# Mutating an antibody Fv against a DUF4136 domain-containing protein

The target was a DUF4136 domain-containing protein from a Verrucomicrobiales bacterium.

Target sequence: MKTLLCALLLTATLGCQSGSARVEQLFGGPQTMAALRAPDSTLAWRTSAKFAVKEGTETKGKLADYVILNGPVPVKESISTAIAGLLKKDIYEWNMAKGCEPIPGVAIEYTKGGDKLLIFFCFECDILLTYLNSKRVGGEDFDRIHRALAIEVKKIFTNDPAIQKL

Starting Fv, numbered sequentially along each chain: VH: EVQLVESGGGLVQPGRSLKLSCLASGSTLSIYGMKWIRQAPGKGLEWVASISRTGNFIYYADTVKGRFTISRDNARNTLYLQMTSLRSEDTALYYCAASKSHKKYVKGDFWGPGTVVTVSS VL: EIVLTQSPTTMAASPGEKVTLNCLASSSIKYITWYQQKSGASPKLWIYGTSNLASGVPNRFSGSGSGTSYSLAISSMEAEDVATYYCLHYSVFTPATFGAGTKLELK

Structure prediction before any mutation:
Amino acid sequence: MKTLLCALLLTATLGCQSGSARVEQLFGGPQTMAALRAPDSTLAWRTSAKFAVKEGTETKGKLADYVILNGPVPVKESISTAIAGLLKKDIYEWNMAKGCEPIPGVAIEYTKGGDKLLIFFCFECDILLTYLNSKRVGGEDFDRIHRALAIEVKKIFTNDPAIQKL
Amino acid sequence: EVQLVESGGGLVQPGRSLKLSCLASGSTLSIYGMKWIRQAPGKGLEWVASISRTGNFIYYADTVKGRFTISRDNARNTLYLQMTSLRSEDTALYYCAASKSHKKYVKGDFWGPGTVVTVSS
Amino acid sequence: EIVLTQSPTTMAASPGEKVTLNCLASSSIKYITWYQQKSGASPKLWIYGTSNLASGVPNRFSGSGSGTSYSLAISSMEAEDVATYYCLHYSVFTPATFGAGTKLELK
Repeated sequence: MKTLLCALLLTATLGCQSGSARVEQLFGGPQTMAALRAPDSTLAWRTSAKFAVKEGTETKGKLADYVILNGPVPVKESISTAIAGLLKKDIYEWNMAKGCEPIPGVAIEYTKGGDKLLIFFCFECDILLTYLNSKRVGGEDFDRIHRALAIEVKKIFTNDPAIQKL
Repeated sequence: EVQLVESGGGLVQPGRSLKLSCLASGSTLSIYGMKWIRQAPGKGLEWVASISRTGNFIYYADTVKGRFTISRDNARNTLYLQMTSLRSEDTALYYCAASKSHKKYVKGDFWGPGTVVTVSS
Repeated sequence: EIVLTQSPTTMAASPGEKVTLNCLASSSIKYITWYQQKSGASPKLWIYGTSNLASGVPNRFSGSGSGTSYSLAISSMEAEDVATYYCLHYSVFTPATFGAGTKLELK
């Protein structure tokens, strides 16, 4: 509580806890941001939570804390880049109070080297959750990019009626 | 509309354990985020612990961390608070509360009448 | 960690008076939640998302604020409004925090 480093933002923007630094922390740090910016590959899944799956529906294993309904689907580079472009900007309403627990329907994994950045999206809550190598490292709202993100996700799951209604 | 009834409170000596239960009826507990809130006599509300619908998000107040464990059994429609190493400052009326999520907000919640825990040496 | 400071601690109002209760957050937040608790009863959700009235809350109540400063207002005090009011910051990502409460009494 003694030393605040953002008091003089004018000329010493490097290393300051700006909006860019908070975005990096959301995704697990600067190394993980490299996976978002320039991945070796990108995969997507349809997901849910165990309690929300209809009785009798078979799941296809787990992806971190959630169950797989379908996938993986390779994500075209153009779509992967568009999604990353939306996520890397400071579009987040930090400290937002949301009472909705996300039950994500979509997961996207950016891989670079040995790092796997897995991002879950809940379009009902407009909440994303970030996992680095299967450990949760962050979560925030994506209200401001809901529509733009839905447009790109629709391109991944073209035959999914629930996704197409987003 | 969910109804909640807490049980398991009582008079205990410091250092002992209690397990509180919160039984839900009228709706399945699985669609609610759940909380324990306590209120010492003549004092304000203190949030104690919360557990999300999936159990993937669990938080504790610093005053109880390491001593209390929140858990849920959706099949039995019951929320639990396992309390250990009880202290006199844990004396309070303990409420359970259920919150129904939608989009950005908790639009409504449901509270039980509470169960009294008295920790007295 | 977010600390909520409510003021005043106690307030008395005559019927018909305008009442304003304040909640100050230790750092900027987006939304606040308000609870009403009558003596001997469980708390009730009163205002959510800063300004939205919960079901059954009279229209004389309103909520407002942004950043660090939030308020609950009663346009015209009624005897049934006697209660303690708590503000709450809750997020799925962090522990919740209650303010200490404001006791509203009838003058």

Every structure and binding outcome here was computed rather than measured.

## Design 1: VH H102N

Once VH H102N was in the sequence, predicted affinity rose, and this design replaced the start as the reference. The CDR-H3 histidine had made no steady contact, and asparagine only grazed target G99 and C100. The benefit may have come from loop rearrangement: VH K103 settled against target C125 and D126, although VH K104 lost its salt bridge to target D143.

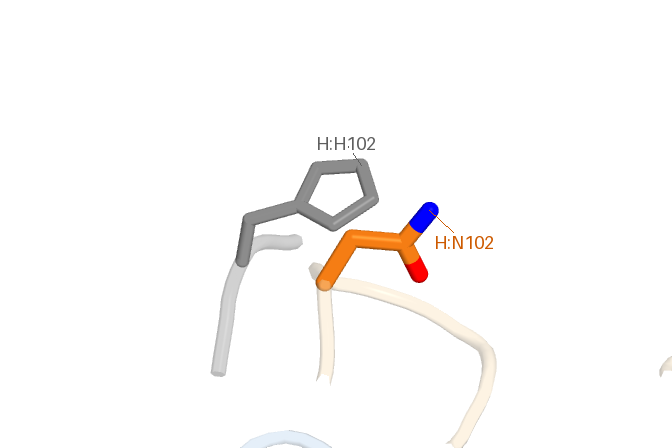
VH H102N, with the old side chain gray and the new one orange; target residues, blue in close-ups, are too distant to appear here. The close-ups each come from a single predicted structure, whose polar contacts are dashed; the text goes by what most predictions agree on, which may be fewer bonds.

## Design 2: VH Y105F

The predicted consequence of VH Y105F was weakened binding, so tyrosine stayed. It had only brushed target G99, while phenylalanine brushed both A97 and G99. These marginal contacts did not explain why removing the hydroxyl mattered.

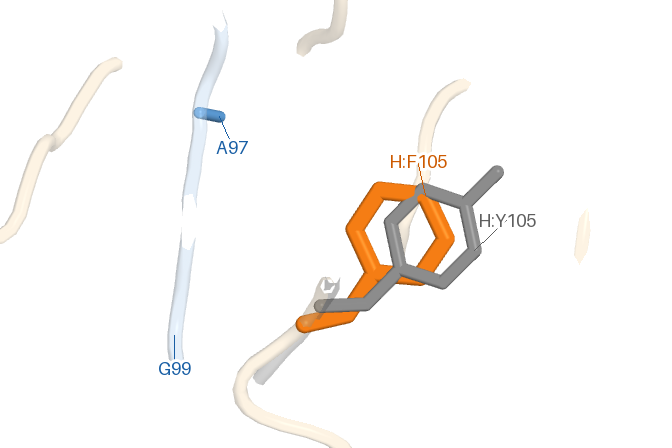
VH Y105F beside target A97 and G99.

## Design 3: VH R53N

Between the reference and the VH R53N variant, the better predicted binder was the reference, by far. This CDR-H2 arginine had rested against target F51 and E101, holding the latter through a salt bridge and hydrogen bonds. Asparagine lacks that reach and charge, a plausible cause, but the variant could not be placed reliably on the target.

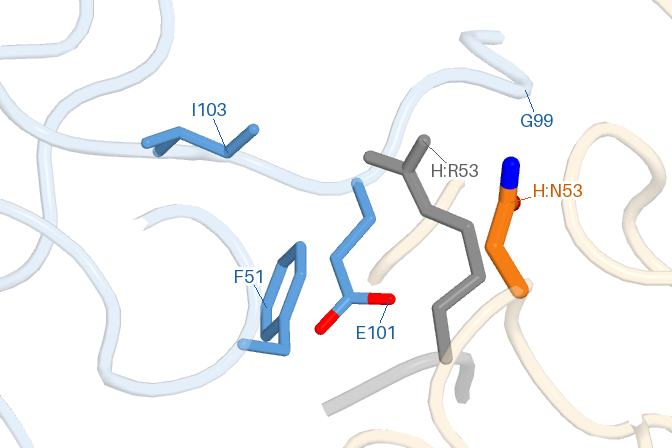
VH R53N with target F51, G99, E101 and I103.

## Design 4: VH R53G

With VH R53G in place, the Fv was predicted to bind worse, and arginine was retained. Glycine kept the backbone hydrogen bond to target E101 but lost the packing and salt bridge. Both replacements thus suggested a role for the arginine side chain, though the contacts left unclear why glycine cost less than asparagine.

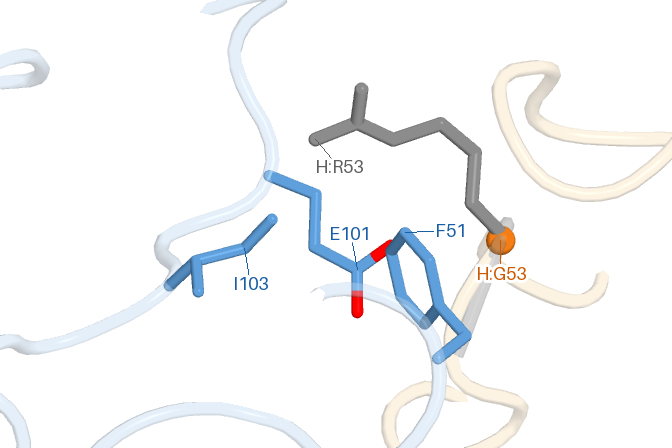
VH R53G with target F51, E101 and I103.

## Design 5: VL F93V

The Fv bearing VL F93V was modelled to engage the target far less tightly than the reference and was dropped. The CDR-L3 phenylalanine had covered target strand residues I127, L129, G139 and E140, whereas valine merely skimmed R136 and G139. Although hydrophobic, valine was probably too short to span this largely nonpolar patch.

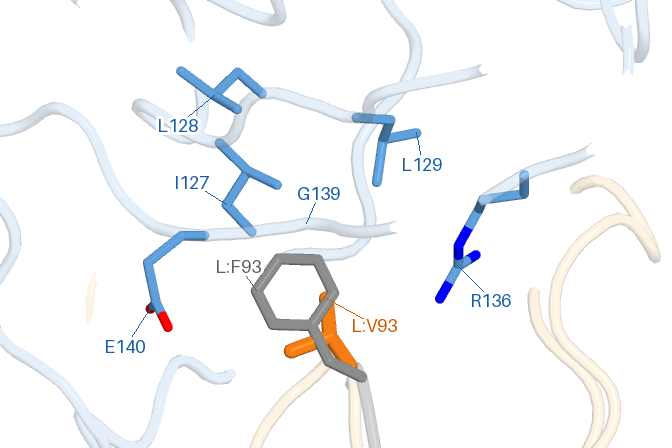
VL F93V with target I127, L129, R136, G139 and E140.

## Design 6: VH G55E

Introducing VH G55E improved predicted binding, giving a new reference. Neither residue made steady contact from this CDR-H2 position, so any effect was presumably indirect. Elsewhere, VL K30 and S91 gained hydrogen bonds to the backbones of target W94 and K98, respectively, while VL F93 lost its packing against target G139 and E140.

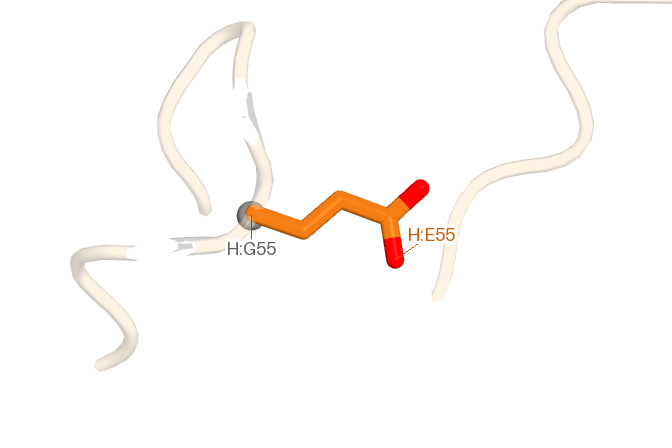
VH G55E, with no target residue near enough to draw.

## Design 7: VH T54S, N56L, K107A and G108I

Once VH T54S, N56L, K107A and G108I were added, computed affinity was higher, and all four entered the reference. VH S54 kept threonine's hydrogen bonds to target E101 and its contact with F51, but no longer packed against E101. VH L56 preserved asparagine's contacts with target D65 and R136 and also reached Y66, whose ring suits a nonpolar partner.

VH positions 107 and 108 made no steady contact before or after, but neighbouring VH V106 gained packing against target A97 and K98. VH R53 meanwhile lost some contact with target E101. No single mutation could be credited.

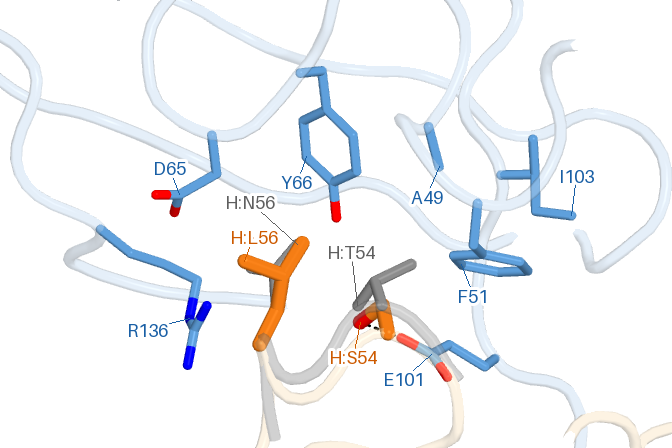
VH T54S and N56L with target F51, D65, Y66, E101 and R136.

## Design 8: VH S52Q

VH S52Q resulted in roughly preserved predicted binding and was not adopted. Serine's hydrogen bond to target E101 gave way to glutamine packing against the same residue. That contact, with new packing by VL S91 and V92, may have offset the loss.

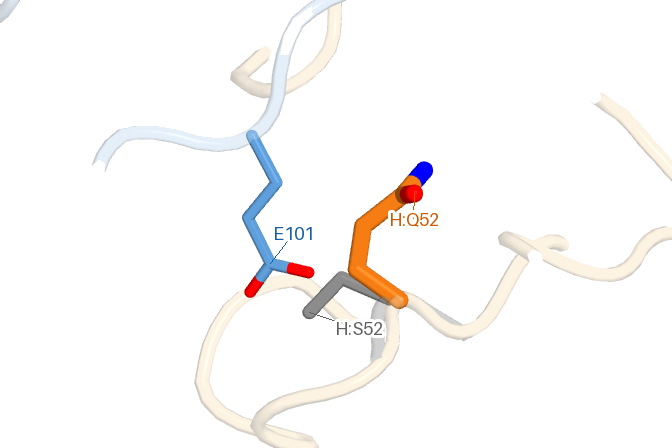
VH S52Q beside target E101.

## Design 9: VH S54N with VL Y31V, H89V and V92N

Of the reference and the variant combining VH S54N with VL Y31V, H89V and V92N, predictions strongly favored the reference. VH N54 lost serine's hydrogen bonds to target E101, VL V31 shifted from target M96 to A97, and VL V89 lost histidine's hold on target N95. VL N92 exchanged a backbone pairing with target K98 for a hydrogen bond to the C100 backbone. Disrupted hydrogen bonding along this target loop was a likely cause, though no mutation was tested alone.

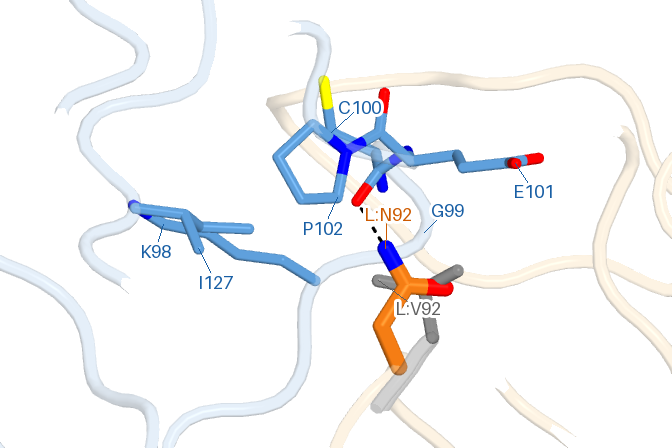
VL V92N with target K98 through P102 and I127.

## Design 10: VH K103W

With VH K103W in place, the Fv was expected to bind about the same, and the reference stood. Lysine had grazed target G99 and C100; tryptophan formed a backbone-to-backbone hydrogen bond with C100. That bond did not involve the large ring, which apparently added little.

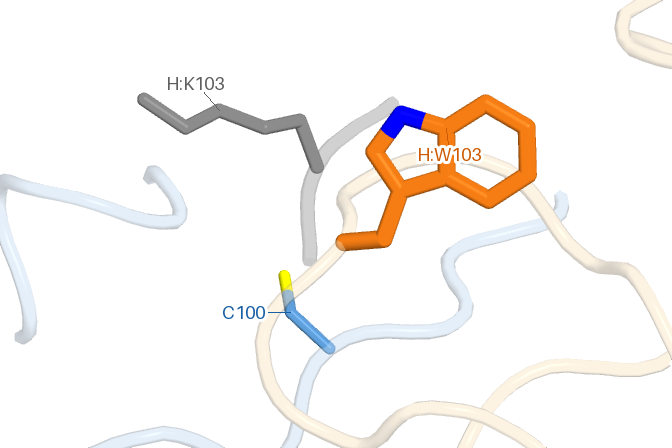
VH K103W beside target C100.

## Design 11: VL S91N

The Fv bearing VL S91N was predicted to hold the target about as tightly as the reference, so serine remained. Its hydrogen bond to the target backbone moved from K98 to M96. New backbone bonds between CDR-H3 and target G99 perhaps balanced those lost by VH L56 and VL V92.

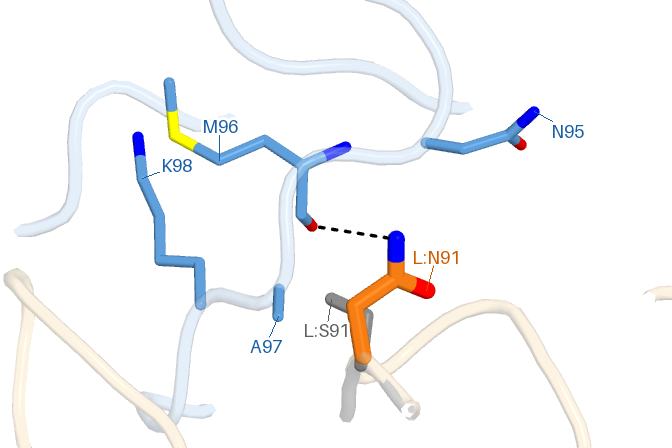
VL S91N with target N95 through K98.

## Design 12: VH F57W, K104I and Y105W with VL Y90N

Introducing VH F57W, K104I and Y105W with VL Y90N brought a steep decline in predicted binding, and none was kept. VH W57 retained phenylalanine's packing against target E101, L129 and R136 but lost P102. The other mutated positions only skimmed the target before and after. The bulkier ring at VH 57 may have fitted poorly, but its effect could not be separated from theirs.

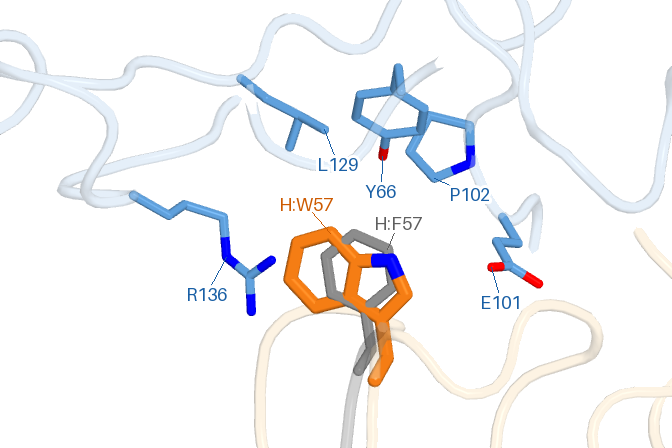
VH F57W with target Y66, E101, P102, L129 and R136.

## Design 13: VL Y90P

Once VL Y90P was present, predicted affinity was far lower, and the reference was unchanged. Both residues touched the target only lightly, around K98, yet CDR-L1 lost contacts with target E93 and N95. Proline restricts the backbone and lacks an amide hydrogen, so it may have distorted CDR-L3 and displaced the adjacent loop.

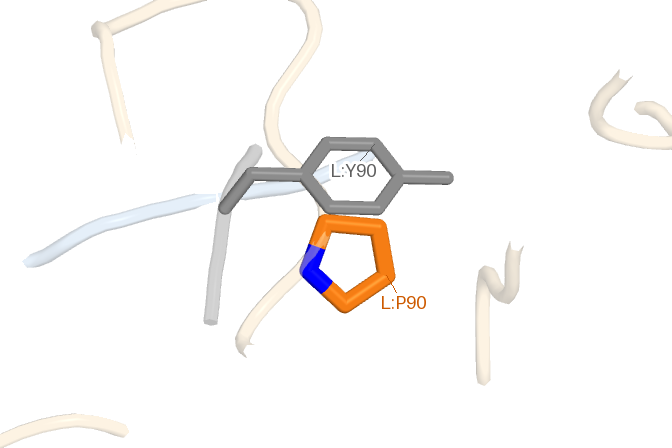
VL Y90P, with the old binder overlaid on the new pose and no target residue near enough to draw.

## Design 14: VH V106Y

The computed consequence of VH V106Y was greatly weakened binding, so valine stayed. It had nestled against target A97 and K98, whereas tyrosine lay against G99. VL K30 and S91 also lost hydrogen bonds to this loop's backbone, suggesting that the larger side chain disturbed how the loop sat between VH and VL.

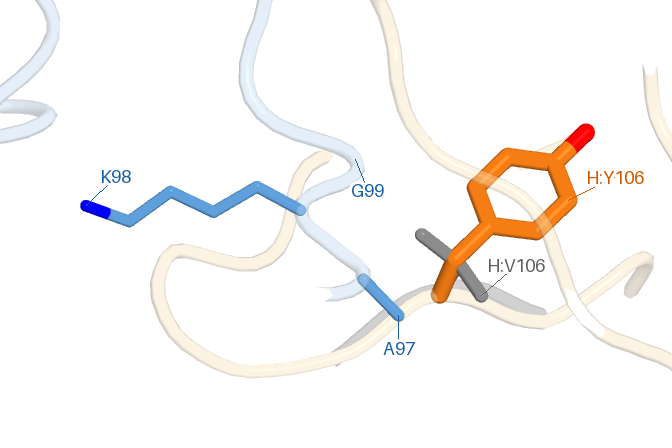
VH V106Y with target A97, K98 and G99.

## Design 15: VH R53F and L56K with VL Y31Q and F93V

Between the reference and the variant carrying VH R53F and L56K with VL Y31Q and F93V, the reference remained much the better predicted binder. VH F53 still contacted target F51 and E101. VH K56 bonded to the target D65 backbone but lost the bond to R136, and VL Q31 moved from target M96 to A97. VL V93 left the target strand patch for M96 and P102. VL F93V had been very costly alone and probably contributed again, although the others might have too.

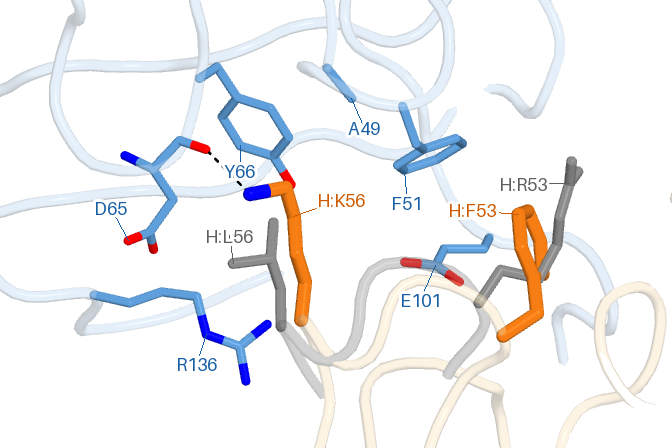
VH L56K and R53F with target F51, D65, Y66, E101 and R136.

## Design 16: VH F57E

With VH F57E in place, the Fv was predicted to bind far worse, and the mutation was discarded. Glutamate formed a salt bridge with target R136 but gave up phenylalanine's packing against target E101, P102, L129 and R136. A charge pair apparently could not replace that broad contact.

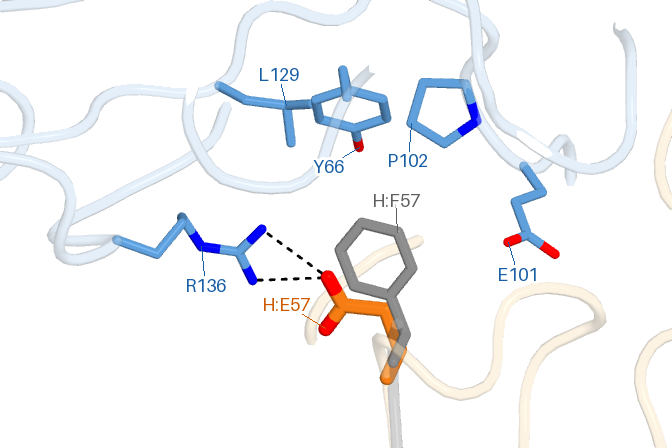
VH F57E with target Y66, E101, P102, L129 and R136.

## Design 17: VH F57S

The Fv bearing VH F57S was modelled to bind far less tightly than the reference and was set aside. Serine made no steady contact where phenylalanine had bridged target loop and strand residues. Since charged and neutral replacements both fared badly, loss of the ring was the likeliest shared cause.

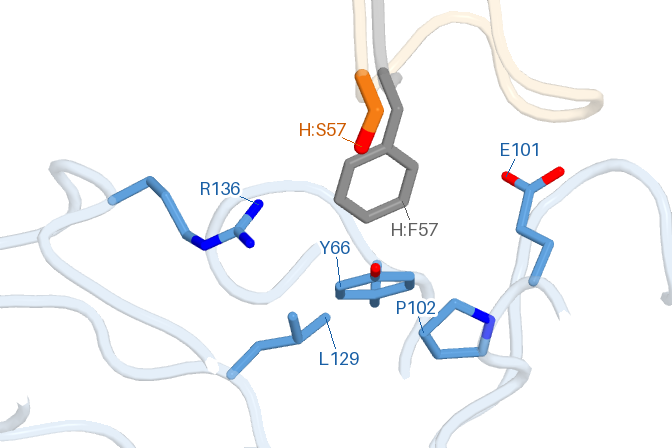
VH F57S with target Y66, E101, P102, L129 and R136.

## The final design: VH T54S, G55E, N56L, H102N, K107A and G108I

Design 7 was the best overall, with a confidently modelled interface and far better predicted binding than the start.

Final sequence: VH: EVQLVESGGGLVQPGRSLKLSCLASGSTLSIYGMKWIRQAPGKGLEWVASISRSELFIYYADTVKGRFTISRDNARNTLYLQMTSLRSEDTALYYCAASKSNKKYVAIDFWGPGTVVTVSS VL: EIVLTQSPTTMAASPGEKVTLNCLASSSIKYITWYQQKSGASPKLWIYGTSNLASGVPNRFSGSGSGTSYSLAISSMEAEDVATYYCLHYSVFTPATFGAGTKLELK

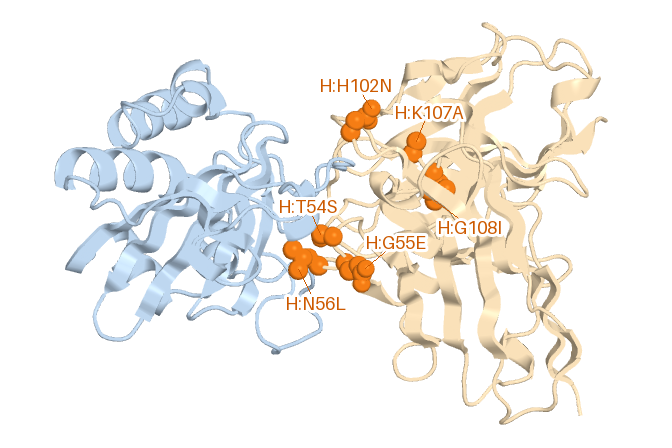
The final complex, with the target pale blue, the binder pale orange and side chains that differ from the start as orange spheres.

## What this target wants from a binder

The predictions favored phenylalanine at VH 57, against target P102 and L129, and at VL 93, against the target strand patch around I127. Near target F51 and E101, they favored arginine at VH 53 and accepted a small hydroxyl side chain at VH 54. Leucine at VH 56 reached target Y66, though its benefit was never isolated.

The target loop from E93 to P102 was held largely through its backbone, by VL S28, K30, H89, S91 and V92, with a salt bridge from VL K30 to target E93 and a compact valine at VH 106. VH N102 and E55 were favored despite little or no direct contact, while VH 52, VH 103 and VL 91 tolerated the replacements tried.

The predictions argued against shrinking either phenylalanine, shortening VH R53, putting a bulky ring at VH 106, removing the hydroxyl of VH Y105, or placing proline at VL 90.